# Swaps in a minibinder against GreB

The target is transcription elongation factor GreB from Bermanella, possibly a single domain of it.

Target sequence: MWKWIGAFLLLSVWAVANDHESSVHLNMVHQLDPLIYDVKGMGQWQKGSRKGQIRLVLTRTEKQDGAFIQWVRWNKKGPVSVEYTTQIAELQTEGNFKVTFIRREVLNEHERRMVLGLENKHDKSIQRAYIWVTDMGTYRLEMKR

Starting binder: MKEDIYQILYGMGYTPDPTEMLIETIMHQASLDPELRRELERLVAAGRAAGEDEAAQEAVGKKMRAYLEKVFAAARQ

This is the structural model for those sequences.
Amino acid sequence: MWKWIGAFLLLSVWAVANDHESSVHLNMVHQLDPLIYDVKGMGQWQKGSRKGQIRLVLTRTEKQDGAFIQWVRWNKKGPVSVEYTTQIAELQTEGNFKVTFIRREVLNEHERRMVLGLENKHDKSIQRAYIWVTDMGTYRLEMKR
Amino acid sequence: MKEDIYQILYGMGYTPDPTEMLIETIMHQASLDPELRRELERLVAAGRAAGEDEAAQEAVGKKMRAYLEKVFAAARQ
């Protein structure tokens, strides 16, 4: 009889722990700033022993759309951290655009880029932004009609 | 079809990163060029037919490597 009491208590602890973990995930998603309207993975990065994920973040306020690149670091011990966030400043300084994600692509083993759609809010003209993800904190941009 | 492409790339020794982006690039270029689409379909069929035959798997891998060069060239346009 008491052997089964021990097993029951352990199963109860696991059920409570699992329910708590599910609540952590829900709260995390609920607390995401609603002005962030798109997040896209851009693969992984590694520099020496440091590694993590690269991601594109698109924002939209009533005034303006924005685009940002984040380098997230995976730590062996401790929490995941955002190592660097870089604004793709030209997309906010060279006009007022509606910014959309079109695709991400690989051009060779070492070259990755994202393709964004740009609709000029003033004259409705359409452009594409090609953004190469380079060293941490940097990017290269080409804008083409 | 994505899983078939994953299996071929995995057999060639590609790591998971950036395999998803590579597959997306392949599928996008194949959607634009019927010749690239047909060649991709032949590669997928060959990959399925190879099964556990290591020589057949290697032959598919070599063809996929040459195919990727075409995809990269198209993507730069």

All structures and effects on binding described here are computed, and none has been tested by experiment.

## H28D+A75W

In the starting binder, His28 in helix 2 rests against target Arg103, and Ala75 in helix 4 hydrogen-bonds through its backbone to target Arg113. Swapping both greatly reduces predicted binding, and the starting design remains the current lead. The candidate has no reliable placement on the target. Either the lost ring or the bulky tryptophan could be responsible.

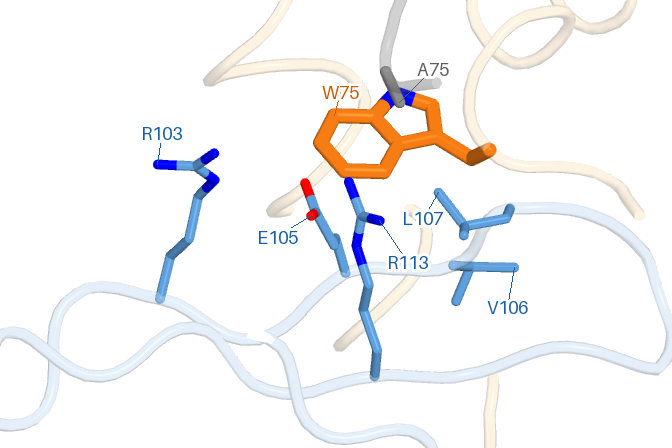
A75W, overlaid on the earlier design's pose near target Arg103, Val106 and Arg113, with the old side chain gray, the new one orange and target residues blue. Here and below, any dashes link polar atoms that lie close in one sampled model; only those that persist from model to model count as bonds in the text.

## M21W+H28Y

Binder Met21, in helix 2, lies against target Met42, Arg104, Val106 and Arg112, while His28 meets Arg103. Predicted binding improves, and this candidate becomes the current lead.

Trp21 gives up Val106 but extends to target Arg113 and Met114, and Tyr28 keeps the Arg103 contact. Binder Glu24 gains a hydrogen bond to the Arg104 backbone, while Asp17, Thr25 and Ala75 lose some contacts. Aromatic rings plausibly suit this surface because they can cover methionines and stack against arginines, although neither swap can be credited alone.

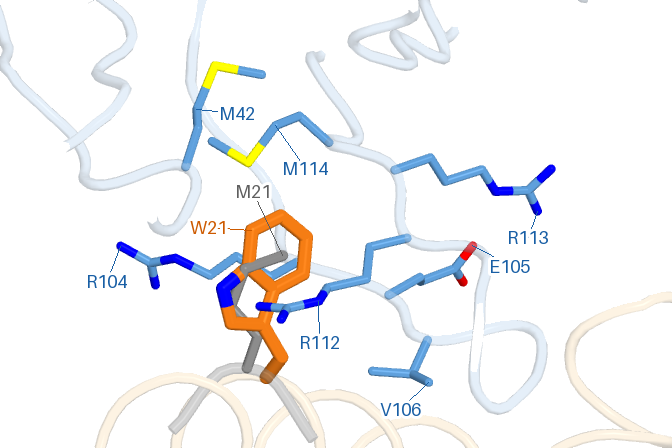
M21W among target Met42, Arg104, Val106, Arg112, Arg113 and Met114.

## Y14K

Binder Tyr14 sits in a loop and makes no lasting contact with the target. With lysine there, the candidate scores below the current lead and is set aside. Lys14 also stays clear of the target, so the contacts do not explain the loss.

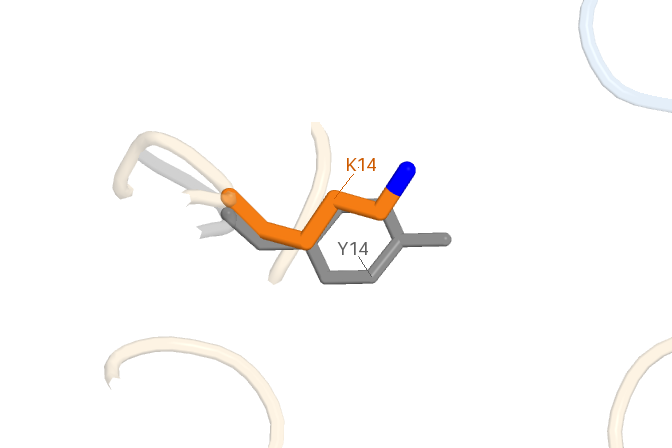
Y14K, with no target residue near enough to draw.

## Y28D

This swap replaces the binder ring lying against target Arg103 with a short acid. Predicted binding falls sharply, and no dependable complex emerges. Although aspartate could in principle pair with arginine, the position seems to need the reach and flat surface of histidine or tyrosine. This swap alone may also have been enough to undo H28D+A75W.

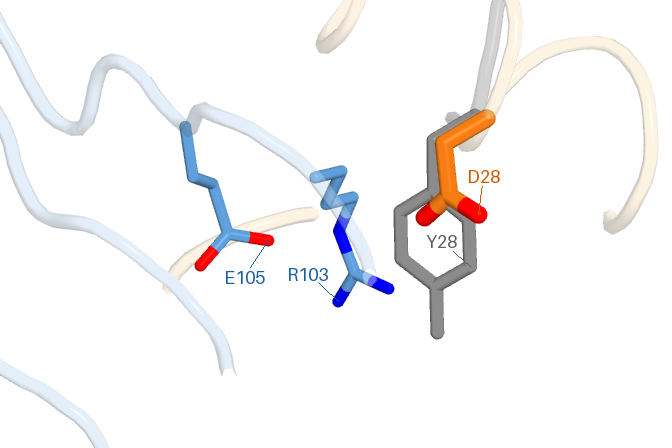
Y28D beside target Arg103 and Glu105.

## T25Y+R76I

Binder Thr25, in helix 2, hydrogen-bonds to the backbone of target Val106. Arg76, in helix 4, touches target Leu107 and bonds to its backbone. The candidate scores far below the current lead, and its position on the target is uncertain. Isoleucine has no side-chain hydrogen-bond donor, and tyrosine holds its hydroxyl much farther out than threonine, so both links to the target strand may be broken.

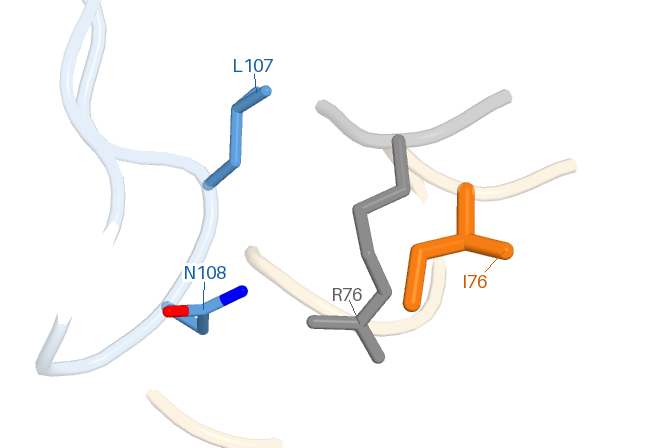
R76I, overlaid on the earlier design's pose near target Leu107 and Asn108.

## E24G+Y28I

Binder Glu24, in helix 2, lies along target Arg104, forming a salt bridge with it and a hydrogen bond to its backbone. Tyr28 covers neighboring Arg103. Predicted binding is much reduced, with no convincing arrangement of the two chains. Glycine removes the acid and tends to loosen helices, while isoleucine lacks a flat ring, and either could matter.

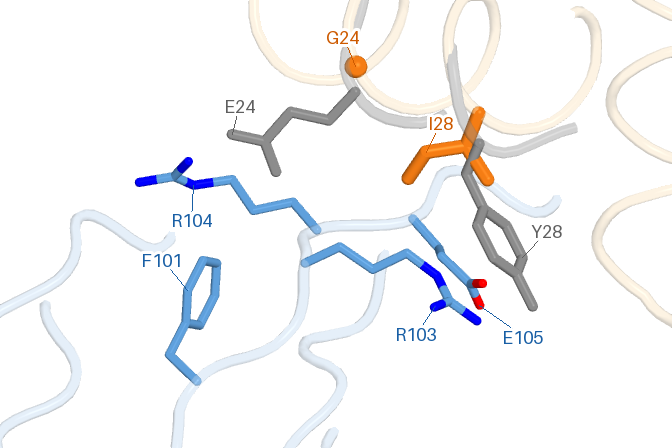
E24G+Y28I near target Phe101, Arg103, Arg104 and Glu105.

## L22E+F72D

Binder Leu22 in helix 2 touches target Val106, and Phe72 in helix 4 spans Val106, Leu107 and Asn108. Making both acidic puts the candidate far below the current lead. It cannot be placed with confidence, probably because burying charges against a largely nonpolar patch is costly.

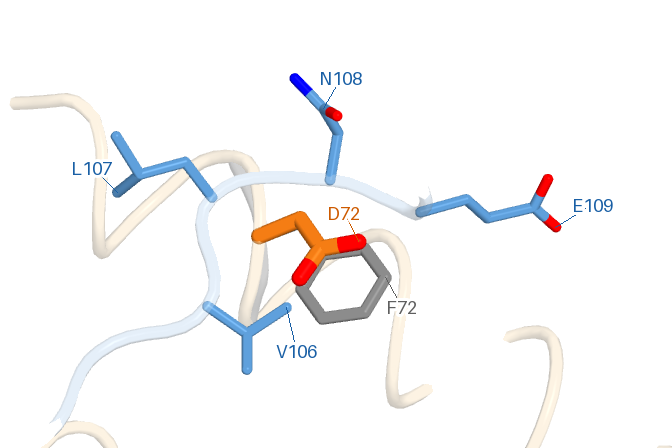
F72D, overlaid on the earlier design's pose near target Val106, Leu107, Asn108 and Glu109.

## L22A

Here the binder leucine touching target Val106 is shortened to alanine. The result is a large reduction in predicted binding. Ala22 only grazes the valine. Binder Trp21 picks up target Glu105 and Val106, and Ala75 regains its hydrogen bond to Arg113, but these apparently cannot replace a close nonpolar fit at position 22.

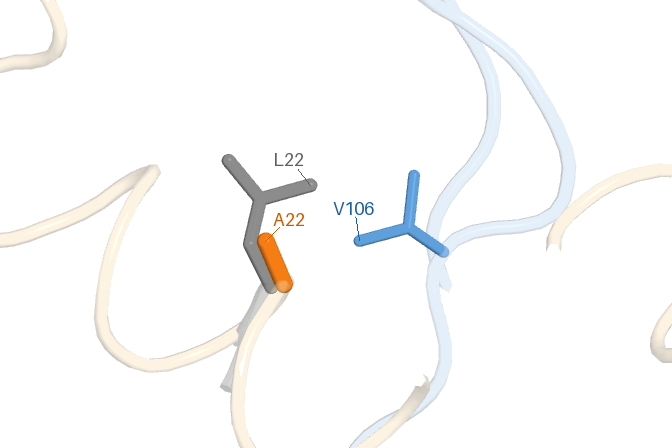
L22A opposite target Val106.

## Q29D

Binder Gln29, in helix 2, only brushes target Glu105. With aspartate in its place, the candidate scores far below the current lead and lacks a well-defined binding position. Repulsion between the new acid and Glu105 is a likely cause, suggesting that even a marginal contact can restrict which charge is tolerated.

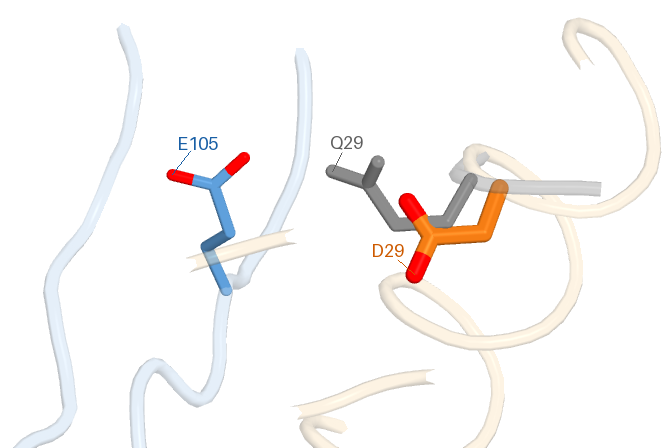
Q29D near target Glu105.

## Q57R+G61Y

Binder Gln57 and Gly61 lie in helix 4, and neither has a persistent target contact. Predicted binding is improved, so both swaps pass into the current lead. Arg57 and Tyr61 do not engage the target either, leaving the gain unexplained by contacts. Replacing a helical glycine might steady the binder's fold, but that is conjecture.

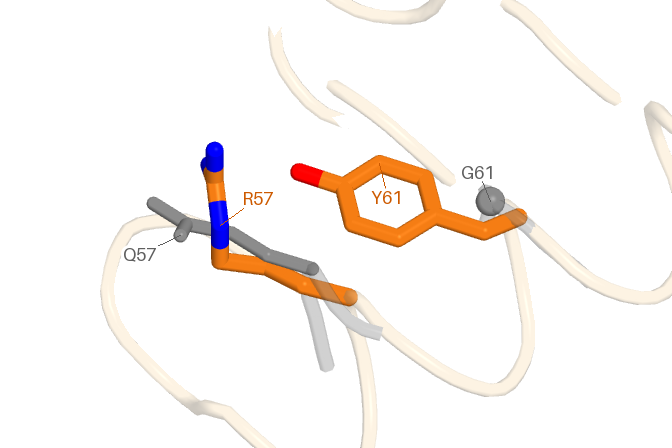
Q57R+G61Y, with no target residue within drawing range.

## D17R

Binder Asp17, in helix 2, forms a salt bridge with target Arg112. Reversing its charge reduces predicted binding severely, and no trustworthy complex is obtained. The swap presumably turns an attraction into repulsion between arginines.

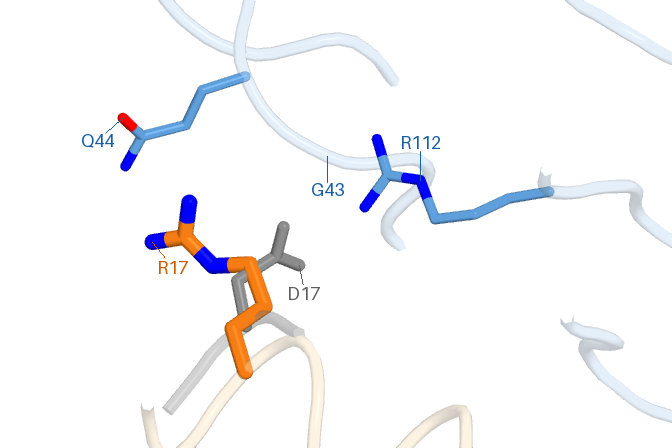
D17R near target Gly43, Gln44 and Arg112.

## W21F+F72W

Binder Trp21 covers target Met42, Arg104 and Arg112 through Met114, while Phe72 covers Val106 through Asn108. Exchanging the ring types gives a candidate that scores below the current lead.

Phe21 loses Arg113 and gains Glu105, and Trp72 additionally reaches Glu109. Binder Glu20 forms a salt bridge with target Arg104, and Thr25 settles against Val106. Added contacts thus need not mean a better design. The smaller ring may fill its site less well, or the larger may fit awkwardly.

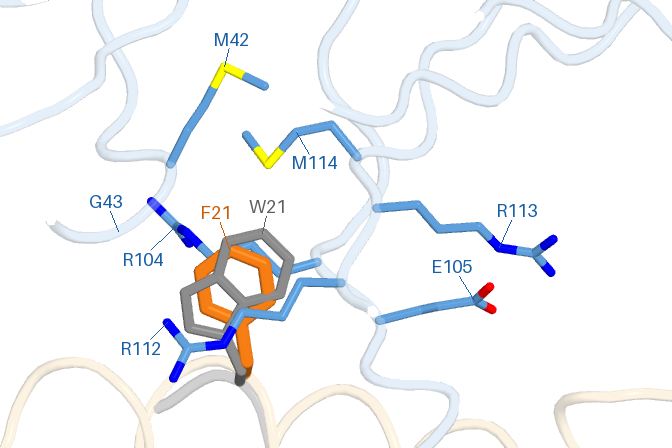
W21F among target Met42, Arg104, Glu105, Arg112, Arg113 and Met114.

## T25Y+Q29H

Binder Thr25 bonds to the backbone of target Val106, and Gln29, a helical turn away, skims Glu105. Predicted binding drops steeply when both are swapped, and the binding geometry is unresolved. Tyr25 is shared with T25Y+R76I, which suggests crowding against the target strand, though neither candidate isolates it.

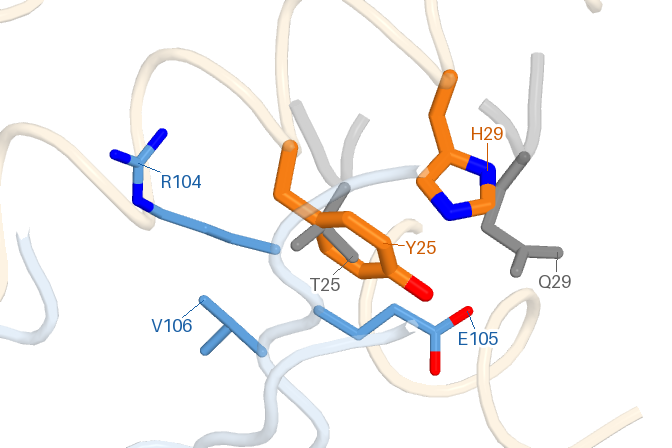
T25Y+Q29H beside target Arg104, Glu105 and Val106.

## P18M

Binder Pro18, in helix 2, makes only glancing contact with target Arg112. The methionine candidate scores above the current lead and replaces it.

Met18 lies against both Val106 and Arg112. Nearby, binder Tyr14 now touches and hydrogen-bonds to target Glu109, and binder Glu69 no longer sits close to that like charge. The longer, flexible side chain probably fills space that proline leaves open and may help the neighboring loop settle.

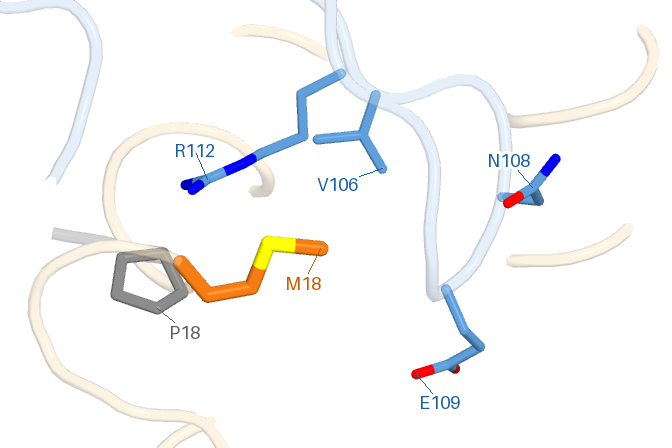
P18M near target Val106, Asn108, Glu109 and Arg112.

## D17T+W21F

In the current lead, binder Asp17 touches target Gly43 and Gln44 and pairs with Arg112, while Trp21 spans Met42, Arg104 and Arg112 through Met114. Predicted binding is greatly reduced by the two swaps.

Thr17 retains only Gly43, and Phe21 trades Arg113 for Val106. New contacts from binder Met18 to target Glu109 and from Glu20 to Arg104 do not compensate. The missing Arg112 salt bridge is a plausible cause, consistent with D17R, but the smaller ring may contribute.

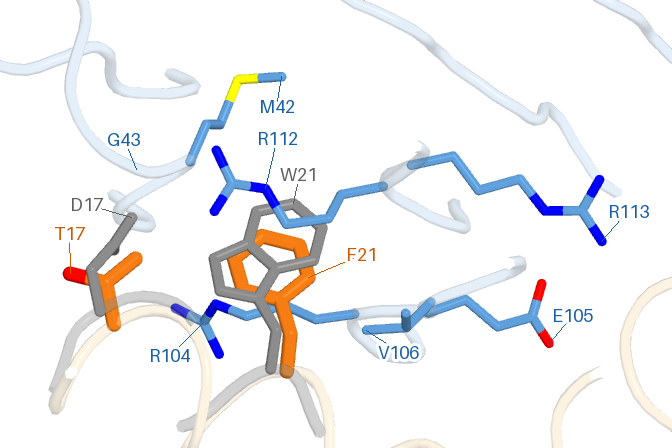
D17T+W21F near target Met42, Gly43, Arg104, Val106, Arg112 and Arg113.

## Y14G+L22A

Binder Tyr14 now lies against target Glu109 and hydrogen-bonds to it, and Leu22 still meets Val106. Trimming both leaves the candidate far below the current lead. Gly14 loses hold of the target and Ala22 scarcely reaches the valine, although binder Glu20 gains a salt bridge with Arg104. Since L22A is already damaging alone, the cost of Y14G is unclear.

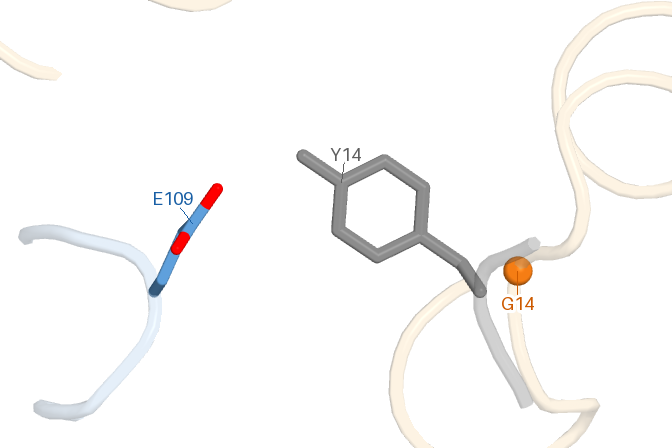
Y14G near target Glu109.

## L22A

The binder leucine against target Val106 is again shortened, this time with Met18 also touching that valine. Predicted binding is much reduced. Ala22 makes minimal contact, binder Tyr14 loses target Glu109, and Asp17 loses Gly43. Met18 apparently cannot stand in for Leu22, which may help seat this whole end of the helix.

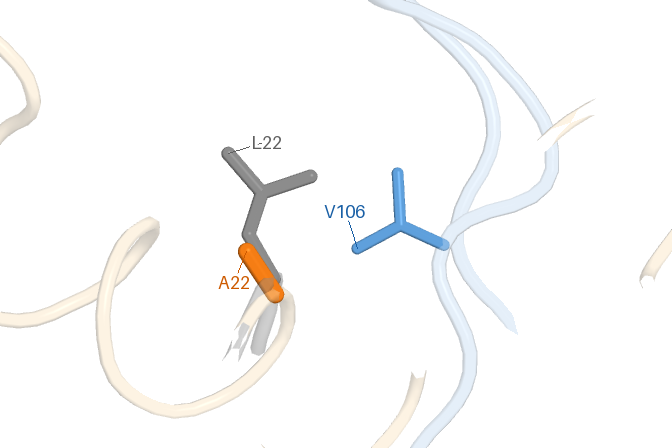
L22A beside target Val106.

## T25L

This candidate puts leucine in place of binder Thr25, the hydrogen-bond partner of the target Val106 backbone. It scores far below the current lead, with no credible docking arrangement. Leucine is larger and has no hydroxyl. Together with the tyrosine candidates, this suggests that the position needs a small polar side chain.

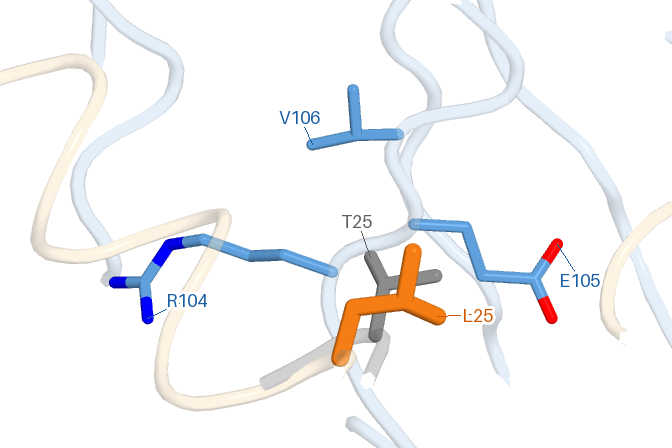
T25L near target Arg104, Glu105 and Val106.

## L22F+E24M

Binder Leu22 contacts target Val106, while Glu24 holds Arg104 by side-chain contact, a salt bridge and a backbone hydrogen bond. The swaps bring a large reduction in predicted binding.

Phe22 still touches Val106, but binder Met18 no longer does. Met24 stays against Arg104 without either polar link. Losing those links, crowding by the new ring, or both could account for the result.

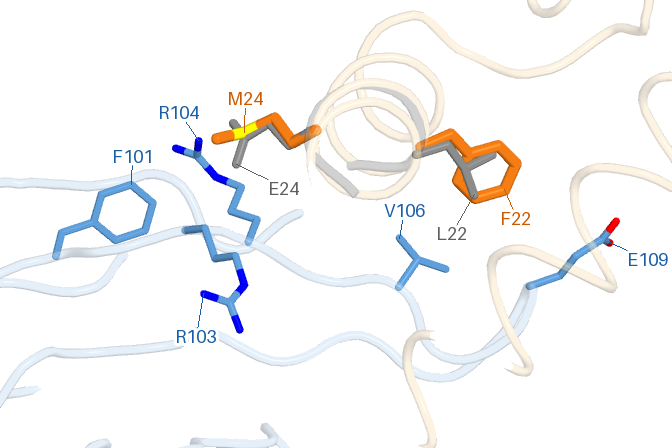
L22F+E24M near target Arg103, Arg104, Val106 and Glu109.

## The final design and what the target favors

The best design overall is the P18M candidate, which carries P18M+M21W+H28Y+Q57R+G61Y. Its predicted binding is greatly improved over the start, and its interface is modeled with confidence.

Final binder: MKEDIYQILYGMGYTPDMTEWLIETIMYQASLDPELRRELERLVAAGRAAGEDEAAREAVYKKMRAYLEKVFAAARQ

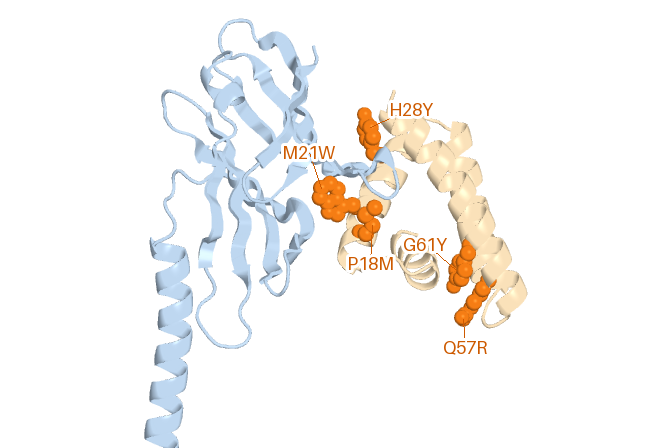
The final complex, with the target pale blue, the binder pale orange and side chains that differ from the start as orange spheres.

The predictions favor a binder that lays helix 2 along the target strand from Arg103 to Leu107, with support from helix 4. Target Val106 is best surrounded by nonpolar binder side chains: methionine at 18, leucine at 22 and phenylalanine at 72. Its backbone is served by a small hydrogen-bonding residue, threonine, at 25.

The target's arginines call for different partners. Binder acids at 17 and 24 pair with Arg112 and Arg104, whereas Arg103 favors a ring at 28. Tryptophan at 21 covers the surface around target Met42, Arg104, Arg112 and Met114. At the edges, binder Tyr14 bonds to target Glu109, Ala75 touches Glu105, and Arg76 bonds to the Leu107 backbone. The evidence for positions 21, 24, 72, 75 and 76 comes only from paired swaps, as does the unexplained benefit of Arg57 with Tyr61.

The predictions argue against shrinking Leu22, putting a bulky residue at 25, placing a positive charge at 17, or introducing aspartate at 28 or 29. They also disfavor lysine at 14 and, less specifically, acids against the nonpolar patch around target Val106.